# Designing a nanobody against V-type ATP synthase subunit E

The target was subunit E of the V-type ATP synthase from Desulfuromonas.

Target sequence: MEALRRQGEEKTRAVREQAEAEEQKARGEALERLDRLEAEFRERRGRALDEQSGALLGEAAAKMRRVRLEAEHALAERLWSLARDALPRLRGDGYPAAFAGLVGELHPLEWQTVRVNPADRDLAAGHFPGAEIGTDPGIVGGLEAVAPGGKVRVCSTWEKRLERAWDELLPGLFREIRRELEDDDAAAKS

Starting nanobody, numbered sequentially along the chain: QVQLVESGGGLVQPGGSLRLSCAASGFTFSSYDMAWFRQAPGKEREGVSWLDARGGSATYVDSVKDRFTISRHNANNTVYLQMNMLKPEDTAIYYCAAVKASEIIYLEDEYDYWGQGTQVTVSS

Backbone model:
């Protein structure tokens, strides 16, 4: 009876010790599995956040580019209108010399017809004695001329020359606007 | 492919009227200055009228001034020449031509595109 009881206790202890070892191993494996799942979740969440952030930044950049292009276009159109509307103010004391400069750019042809602002009729007649001088109040400054037979046409009006030069002038106008804004800020502080 | 196609020519009595059309395709019409030229039998081709792309400025040779009117309709890519009070000396093949609007001086041989021409005959 006692020897059988002791054998039962020893067997029971051995089974308990093995069960505790297997439980410890299973718990360790479960913890490792949880760690792998947490790492995998963290990685997927990180990738999803990076992709969403990239898409949002890309959409924002595209929208900003469109808004910037629209604003730049609107500013350029306003500058064009201001420049065109300012052309009459350039008809100061230097205008006869400016007109002569435009005439000097022409080929030495016998011009058949010349059209100018009504105020420039006599000025044009002095430069083109053999031509028919017409007027057009729509010509703010400069001239249009046609050679015999329509072989050569010249449109050297202030408006046309501004149109031709616009792409070269616009960057300089932006620089002047920035400089004047800075001067105005300095003057307001003084 | 760029095309300029003239139409509206024909036979008309002195004092009559015709309206020429020039349909443009294959380029940005609103960026081009348009012109009409004509060539009578045995004569050199000569300029008739010019219309700027942007400013709407129209220029005419003296022989057609106050009789001819150039116009354009950018929505239809078409330039027109309304010819009134036609004379026998207006008899010619009429050509439509286009040049990029960045130029101040326009020589005939510097025009970028030309149509095939349309015949206008004014005879009694």
């Amino acid at each position: 009876m006692e020897a059988l009881r002791r054998q039962g206790e020893e067997k029971t202890r051995a089974v308990r010790e093995q069960a505790e070892a297997e439980e410890q191993k299973a718990r360790g494996e479960a913890l490792e599995r949880l760690d792998r799942l947490e790492a995998e979740f963290r990685e997927r969440r990180g990738r999803a956040l990076d992709e969403q952030s990239g898409a949002l930044l890309g959409e924002a950049a595209a929208k900003m580019r469109r808004v910037r292009l629209e604003a730049e276009h609107a500013l350029a159109e306003r500058l064009w209108s201001l420049a065109r509307d300012a052309l009459p103010r350039l008809r100061g004391d230097g205008y006869p010399a400016a007109f002569a400069g435009l005439v000097g750019e022409l080929h030495p042809l016998e011009w058949q017809t010349v059209r100018v602002n009504p105020a420039d009729r006599d000025l044009a007649a002095g430069h083109f004695p053999g031509a028919e001088i017409g007027t057009d109040p729509g010509i703010v400054g400069g001239l249009e001329a046609v050679a015999p037979g329509g072989k050569v046409r010249v449109c050297s009006t202030w408006e046309k020359r501004l149109e031709r030069a616009w792409d070269e002038l616009l960057p300089g106008l932006f620089r002047e606007i920035r400089r004047e804004l800075e001067d105005d800020d300095a003057a307001a502080k003084s | 492919q760029v095309q300029l196609v003239e139409s509206g020519g024909g036979l008309v009595q002195p004092g009559g009227s015709l309206r020429l059309s020039c349909a443009a395709s294959g380029f940005t019409f609103s960026s081009y200055d348009m012109a009409w030229f004509r060539q009578a039998p045995g004569k050199e081709r000569e300029g008739v009228s010019w219309l700027d792309a942007r400013g709407g400025s129209a220029t005419y040779v003296d022989s057609v001034k106050d009789r001819f009117t150039i116009s354009r309709h950018n929505a239809n890519n078409t330039v027109y020449l309304q010819m009134n009070m036609l004379k026998p000396e207006d008899t010619a093949i009429y050509y439509c031509a286009a040049v990029k609007a960045s130029e101040i001086i326009y020589l005939e041989d510097e025009y970028d595109y030309w149509g095939q021409g349309t015949q206008v005959t004014v005879s009694s």

Every structure and binding effect here came from a prediction model, so each is presumably a reasonable guess, but none was measured.

## CDR2 beside the target's helices

The binder bearing W50N/R54F was predicted to stick to the target less well than the starting design, the first incumbent. In CDR2, Trp50 had rested against the target's Val146, Gly150 and Arg153, and Arg54 against its Trp80 and Glu163. The variant could not be placed reliably, so its contacts were unknown. Either the lost ring at 50 or the lost charge at 54 might have mattered.

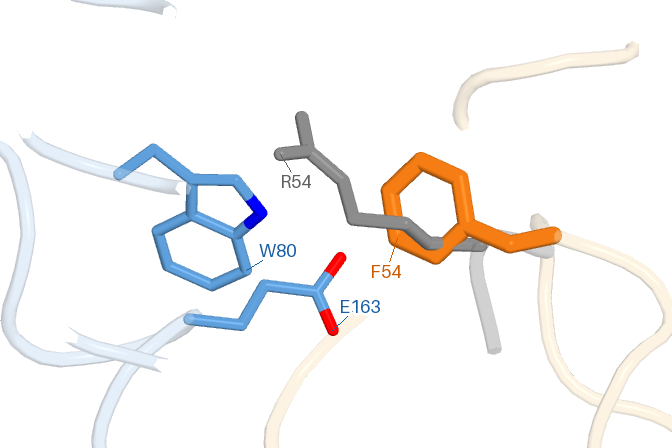
R54F overlaid on the earlier pose near target Trp80 and Glu163, with the old side chain gray, the new one orange and target residues blue. These views use one predicted model apiece and draw its polar contacts as dashes; the discussion ignores those that don't recur across predictions.

With R54K in place, the target was engaged more weakly in the prediction than by the incumbent. Again no dependable pose emerged. Lysine keeps the positive charge, so charge alone seemed insufficient. Arginine's flat guanidinium group, which both lysine and phenylalanine lack, may have suited a site shared by the target's Trp80 and Glu163.

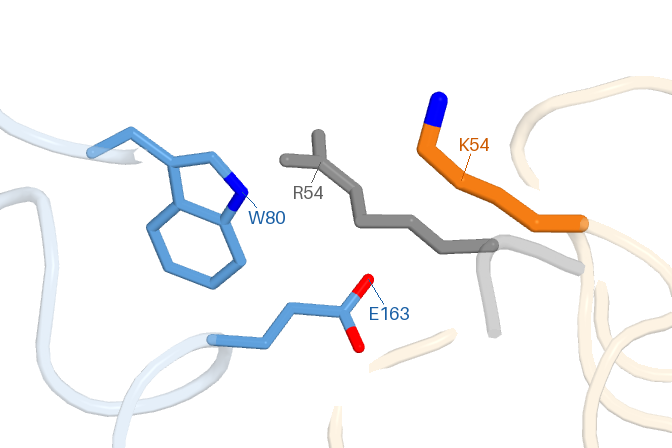
R54K overlaid on the earlier pose, with target Trp80 and Glu163.

## CDR2 and CDR3 along the target's strands

The D52S/E103T/I104L variant was compared with the incumbent, and its predicted binding was judged better. In CDR2, Asp52 had formed a salt bridge with target Arg153, whereas serine only grazed Glu163. In CDR3, Glu103 had hardly reached target Lys160, but threonine made a backbone hydrogen bond to it. Leu104 kept isoleucine's backbone pairing with target Cys155 and its contact with Arg164, while trading Ser156 and Arg161 for Lys160. No single change could claim the gain, and all three were carried forward.

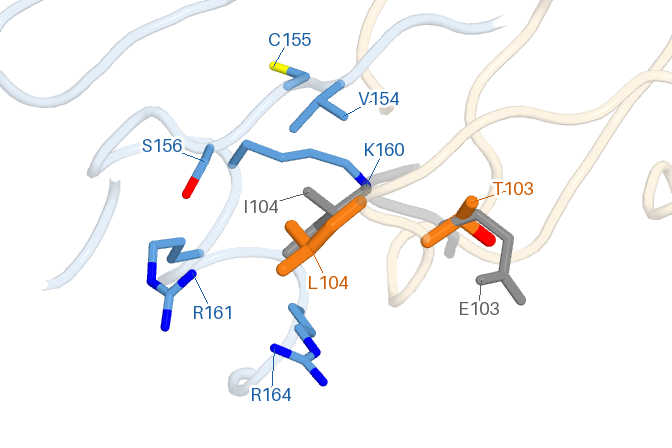
I104L and E103T beside target Cys155, Ser156, Lys160, Arg161 and Arg164.

The S57R/T59S mutant looked like an improvement in the model. Ser57 of CDR2 had hydrogen-bonded to target Glu144. Arginine reached farther, forming salt bridges with Asp136 and Glu144 and lying against Ile139, though it also approached the like-charged Arg115. Ser59 kept threonine's hydrogen bond to target Arg153 but gave up the one to Glu144. The binder's Tyr60 and Asp62 also engaged Arg153, while its Leu107 left Val152. A long cation beside acidic residues was a plausible source of the gain, and this variant became the incumbent.

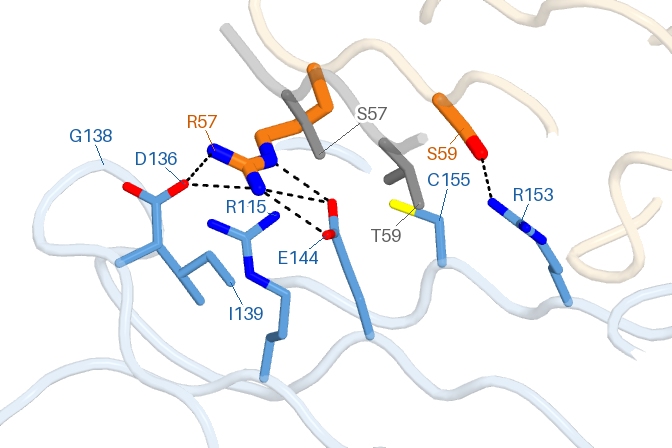
S57R and T59S with target Arg115, Asp136, Ile139, Glu144 and Arg153.

Against the target, the A53S/R57S form was predicted to perform worse than the incumbent. Ala53 of CDR2 had bonded to target Glu163 through the backbone, and serine still hydrogen-bonded to that residue. Returning position 57 to serine left only a hydrogen bond to Glu144. Losing the salt bridges and the Ile139 contact was the likelier cause, although A53S could not be cleared.

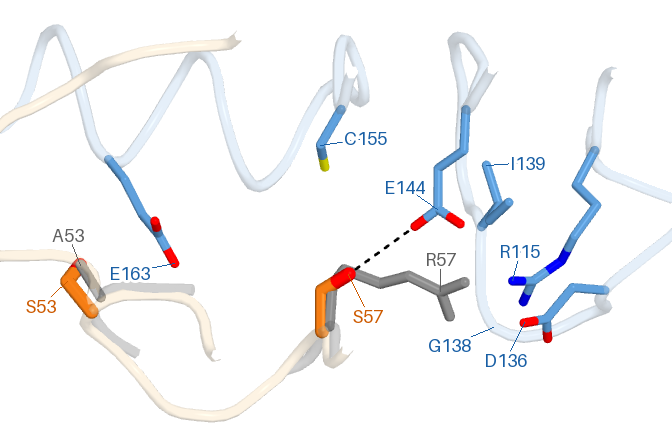
R57S and A53S with target Asp136, Ile139, Glu144 and Glu163.

When the binder carried R57K alone, its predicted affinity fell. Lysine preserved the salt bridges to target Asp136 and Glu144 and avoided Arg115, but it leaned on Glu144 and no longer on Ile139. Arginine's broader tip probably fitted this patch in a way that neither lysine nor serine could. It stayed in the incumbent.

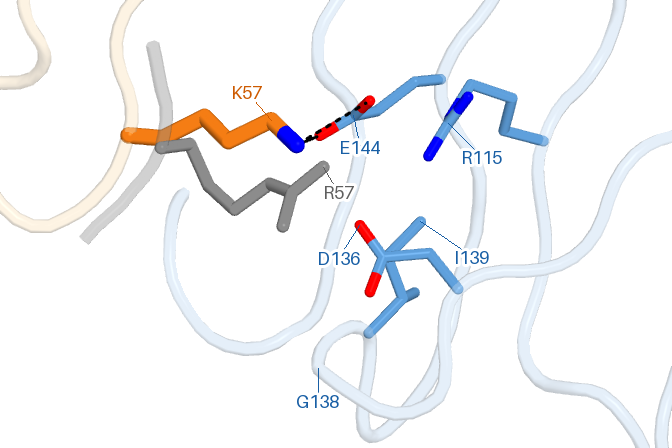
R57K among target Arg115, Asp136, Ile139 and Glu144.

## Around binder position 52

The binder bearing S52R/Y106L was expected to hold the target far less well than the incumbent. In the incumbent's model, Ser52 hydrogen-bonded to target Glu163, and Tyr106 of CDR3 lay against Arg153. The variant's pose was too uncertain to interpret. Arginine may have crowded a site that had held a small residue, but the two changes could not be separated.

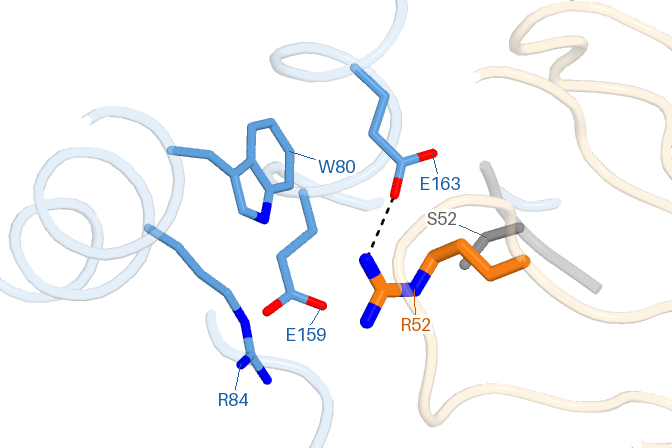
S52R with target Trp80, Arg84, Glu159 and Glu163.

With S52Y in place, modelled engagement of the target was weaker than the incumbent's. Tyrosine gave up serine's bond to target Glu163, hydrogen-bonded to Glu144 and pressed against Cys155. The pose shifted, breaking the bonds from binder Ser31 to target Asp167 and from Tyr60 to Arg153. The binder's Trp50 moved from Cys155 to Arg153, and its Ala101 gained contacts with Lys160 and Glu163. The ring seemed to fit only by displacing the binder.

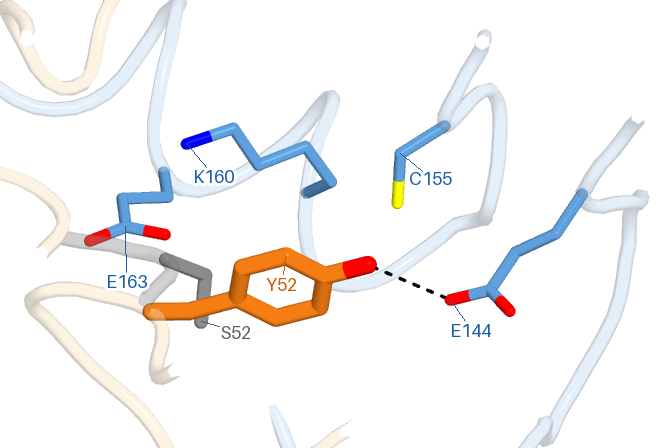
S52Y with target Glu144, Cys155, Lys160 and Glu163.

The S52D variant, which restored the starting residue, was also judged worse than the incumbent in predicted binding. Aspartate exchanged the Glu163 bond for salt bridges with target Arg153 and Lys160. However, the pose shifted again, and the binder's Ser31 and Tyr60 lost the same bonds, despite new ones from its Arg45 and Ser59. Attractive local pairings evidently did not guarantee a better interface. Small, neutral serine seemed to let the surrounding residues sit best.

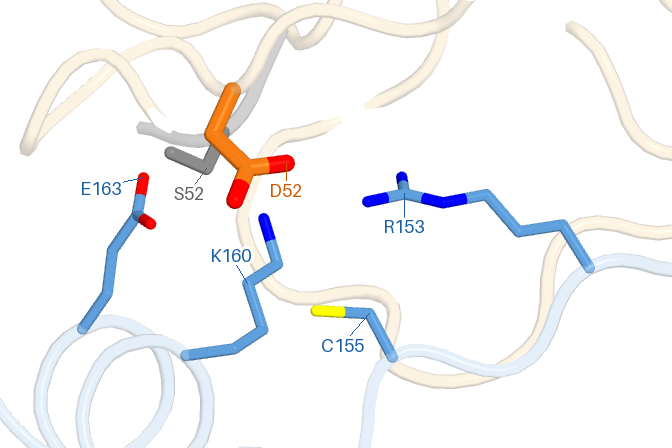
S52D with target Arg153, Cys155, Lys160 and Glu163.

## The loops around target Lys160 and Glu163

The S59T/T103E mutant looked like a wash in the prediction, and the incumbent stayed. Thr59 only brushed target Arg153, to which serine had hydrogen-bonded, and the binder's Asp62 lost its salt bridge there. In the incumbent's model, the backbone pairing with target Cys155 now belonged to position 103. Glutamate preserved it and added salt bridges to Arg161 and Arg164, but came close to the target's acidic Glu105. Gains and losses may have cancelled, or both reversions may have mattered little.

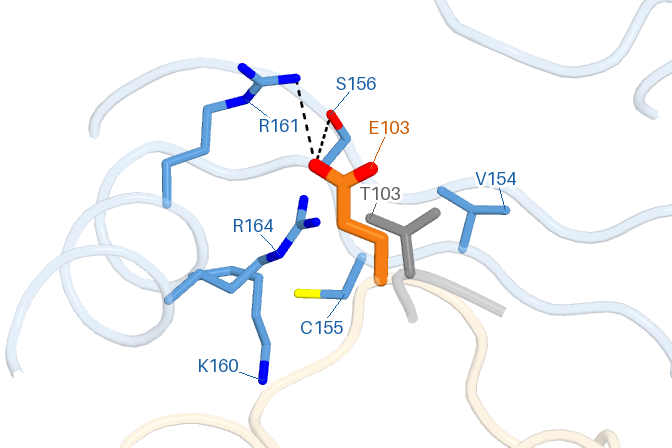
T103E beside target Cys155, Ser156, Arg161 and Arg164.

Against the target, the D33G/A101E form performed far worse than the incumbent in the model. Asp33 of CDR1 had formed a salt bridge with target Lys160, despite lying near Glu163, and Ala101 of CDR3 had lightly touched Arg164. No trustworthy pose was found. Glycine removed the group that made the salt bridge, while glutamate added bulk and negative charge near target Glu163. Either could have been responsible.

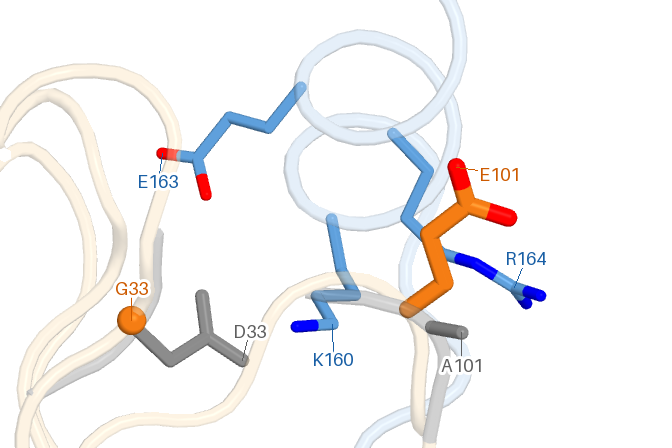
A101E and D33G with target Lys160, Glu163 and Arg164.

When the binder carried A53Y, its computed affinity dropped sharply. Tyrosine replaced alanine's backbone bond to target Glu163 with a bond to that residue's own backbone, and lay against it. Meanwhile, the binder's Arg54 lost its backbone bond to Glu163 and Arg57 left Ile139, although Thr103 gained contact with Arg164. The large ring probably disturbed CDR2 and its sensitive arginines.

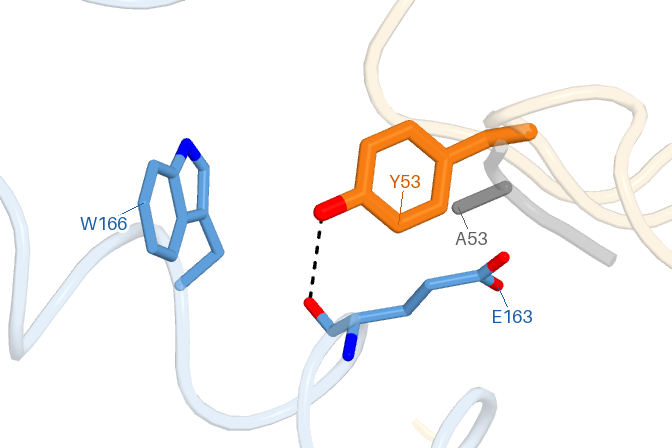
A53Y with target Glu163 and Trp166.

The binder bearing S52K/A53H/L104H was predicted to stick far more weakly than the incumbent. Ser52 and Ala53 had both bonded to target Glu163, and Leu104 had rested against target His107. The model could not settle on a pose for the variant. Enlarging both small CDR2 residues fitted the earlier signs of crowding, but the more polar histidine at 104 may also have contributed.

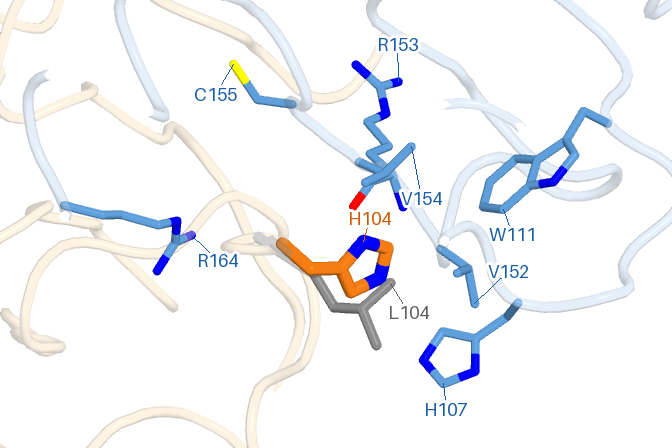
L104H overlaid on the earlier pose, near target His107, Trp111, Val154 and Arg164.

## The target strand from Lys151 to Ser156

With Y106G in place, the target was predicted to be engaged far better than by the incumbent. Tyrosine had lain against target Arg153, whereas glycine scarcely touched it or Lys151. The binder's Trp50 moved from Cys155 onto Arg153, Ala101 met Glu163, and Leu107 met Lys151. The Ser52 bond to Glu163 and the Asp62 salt bridge to Arg153 disappeared. These contacts did not fully explain so large a gain. Glycine may have cleared space or let CDR3 bend more favorably, which leucine would have done less well. This variant became the incumbent.

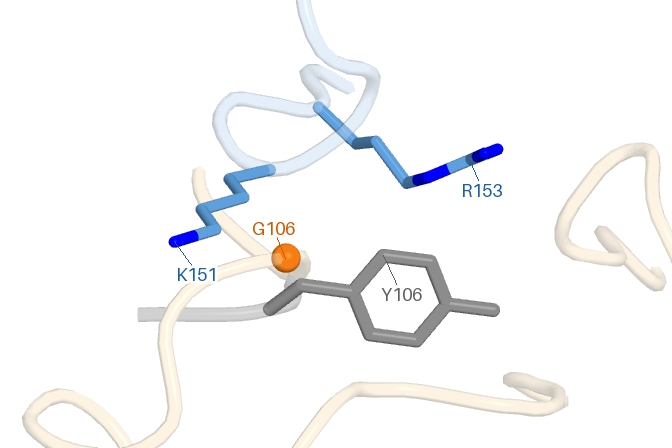
Y106G beside target Lys151 and Arg153.

The S59D variant was weighed against the new incumbent, and its predicted binding was judged equivalent. Aspartate turned serine's hydrogen bond to target Arg153 into a salt bridge. The cost of stripping water from a charged group may have offset the attraction. Ser59 was retained.

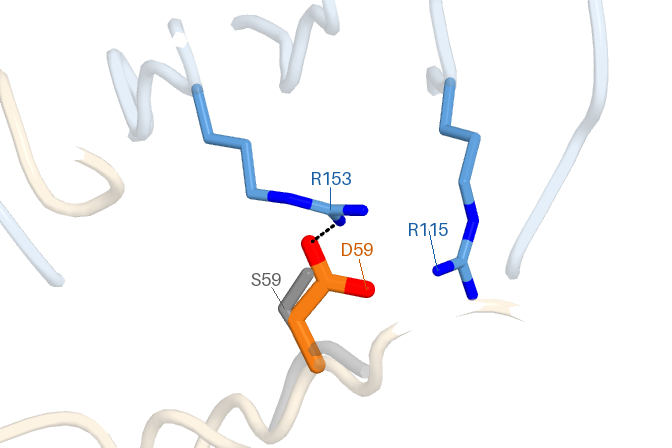
S59D with target Arg115 and Arg153.

The G56T/A101G/T103I mutant looked like a large step backward in the prediction, and was not kept. Thr56 in CDR2 hydrogen-bonded to target Glu159, which glycine had only skimmed. Gly101 replaced alanine's snug contact with Glu163 and Arg164 with a backbone bond to Arg164. Ile103 kept the pairing with Cys155 but leaned on Cys155 and Arg164 in place of Ser156. The binder's Trp50 returned from Arg153 to Cys155 and its Leu107 left Lys151, while Asp62 and Leu104 regained earlier contacts. Part of the arrangement seen with Y106G was thus undone, though no single change could be blamed.

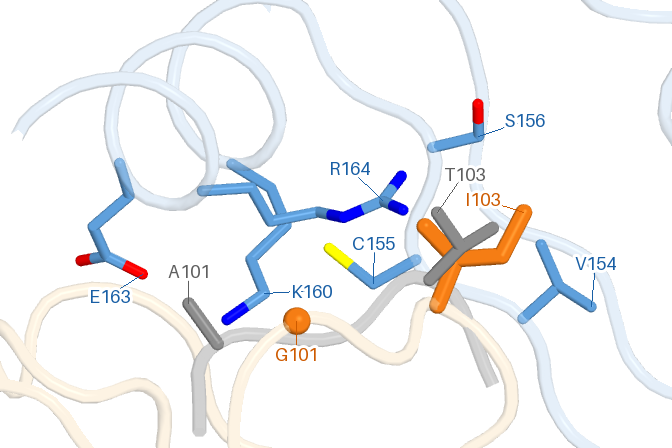
T103I and A101G with target Cys155, Ser156, Glu163 and Arg164.

## What the target asked of a binder

The best design carried D52S/S57R/T59S/E103T/I104L/Y106G. Its modelled interface was confident, and it was predicted to bind far better than the starting nanobody.

Final sequence: QVQLVESGGGLVQPGGSLRLSCAASGFTFSSYDMAWFRQAPGKEREGVSWLSARGGRASYVDSVKDRFTISRHNANNTVYLQMNMLKPEDTAIYYCAAVKASTLIGLEDEYDYWGQGTQVTVSS

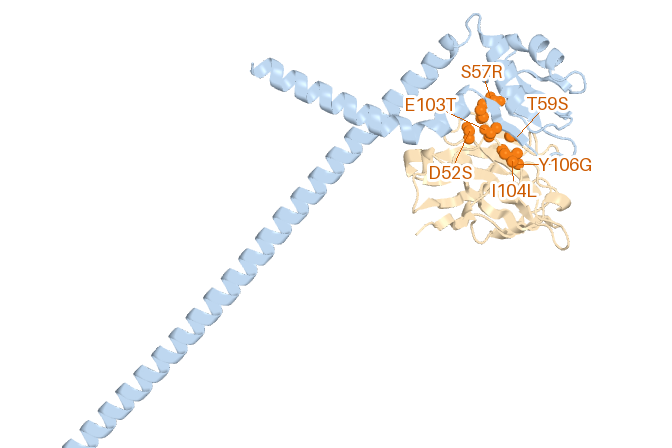
The whole final complex, with the target pale blue, the binder pale orange and side chains that differ from the start as orange spheres.

The predictions favored arginine at two CDR2 positions, where even lysine fell short. Arg54 met the target's Glu77, Trp80 and Glu163, and Arg57 met its Asp136, Ile139 and Glu144. They also favored a CDR3 that ran along the target's strand, with the backbones of Thr103 and Ile105 paired to Cys155 and Arg153. Glycine suited position 106, with Leu107 against target Lys151 and Val152.

Around this core, binder Trp50 lay against target Arg153, and either serine or aspartate served at 59. Salt bridges joined binder Asp33, Glu44 and Lys100 to target Lys160, Lys151 and Asp167, respectively, though none was tested alone.

Near target Glu163, the predictions favored small side chains: serine at 52, alanine at 53 and, less certainly, alanine at 101. They argued against bulk at 52 or 53, against aspartate at 52, and against adding a salt bridge at the cost of shifting the rest of the binder.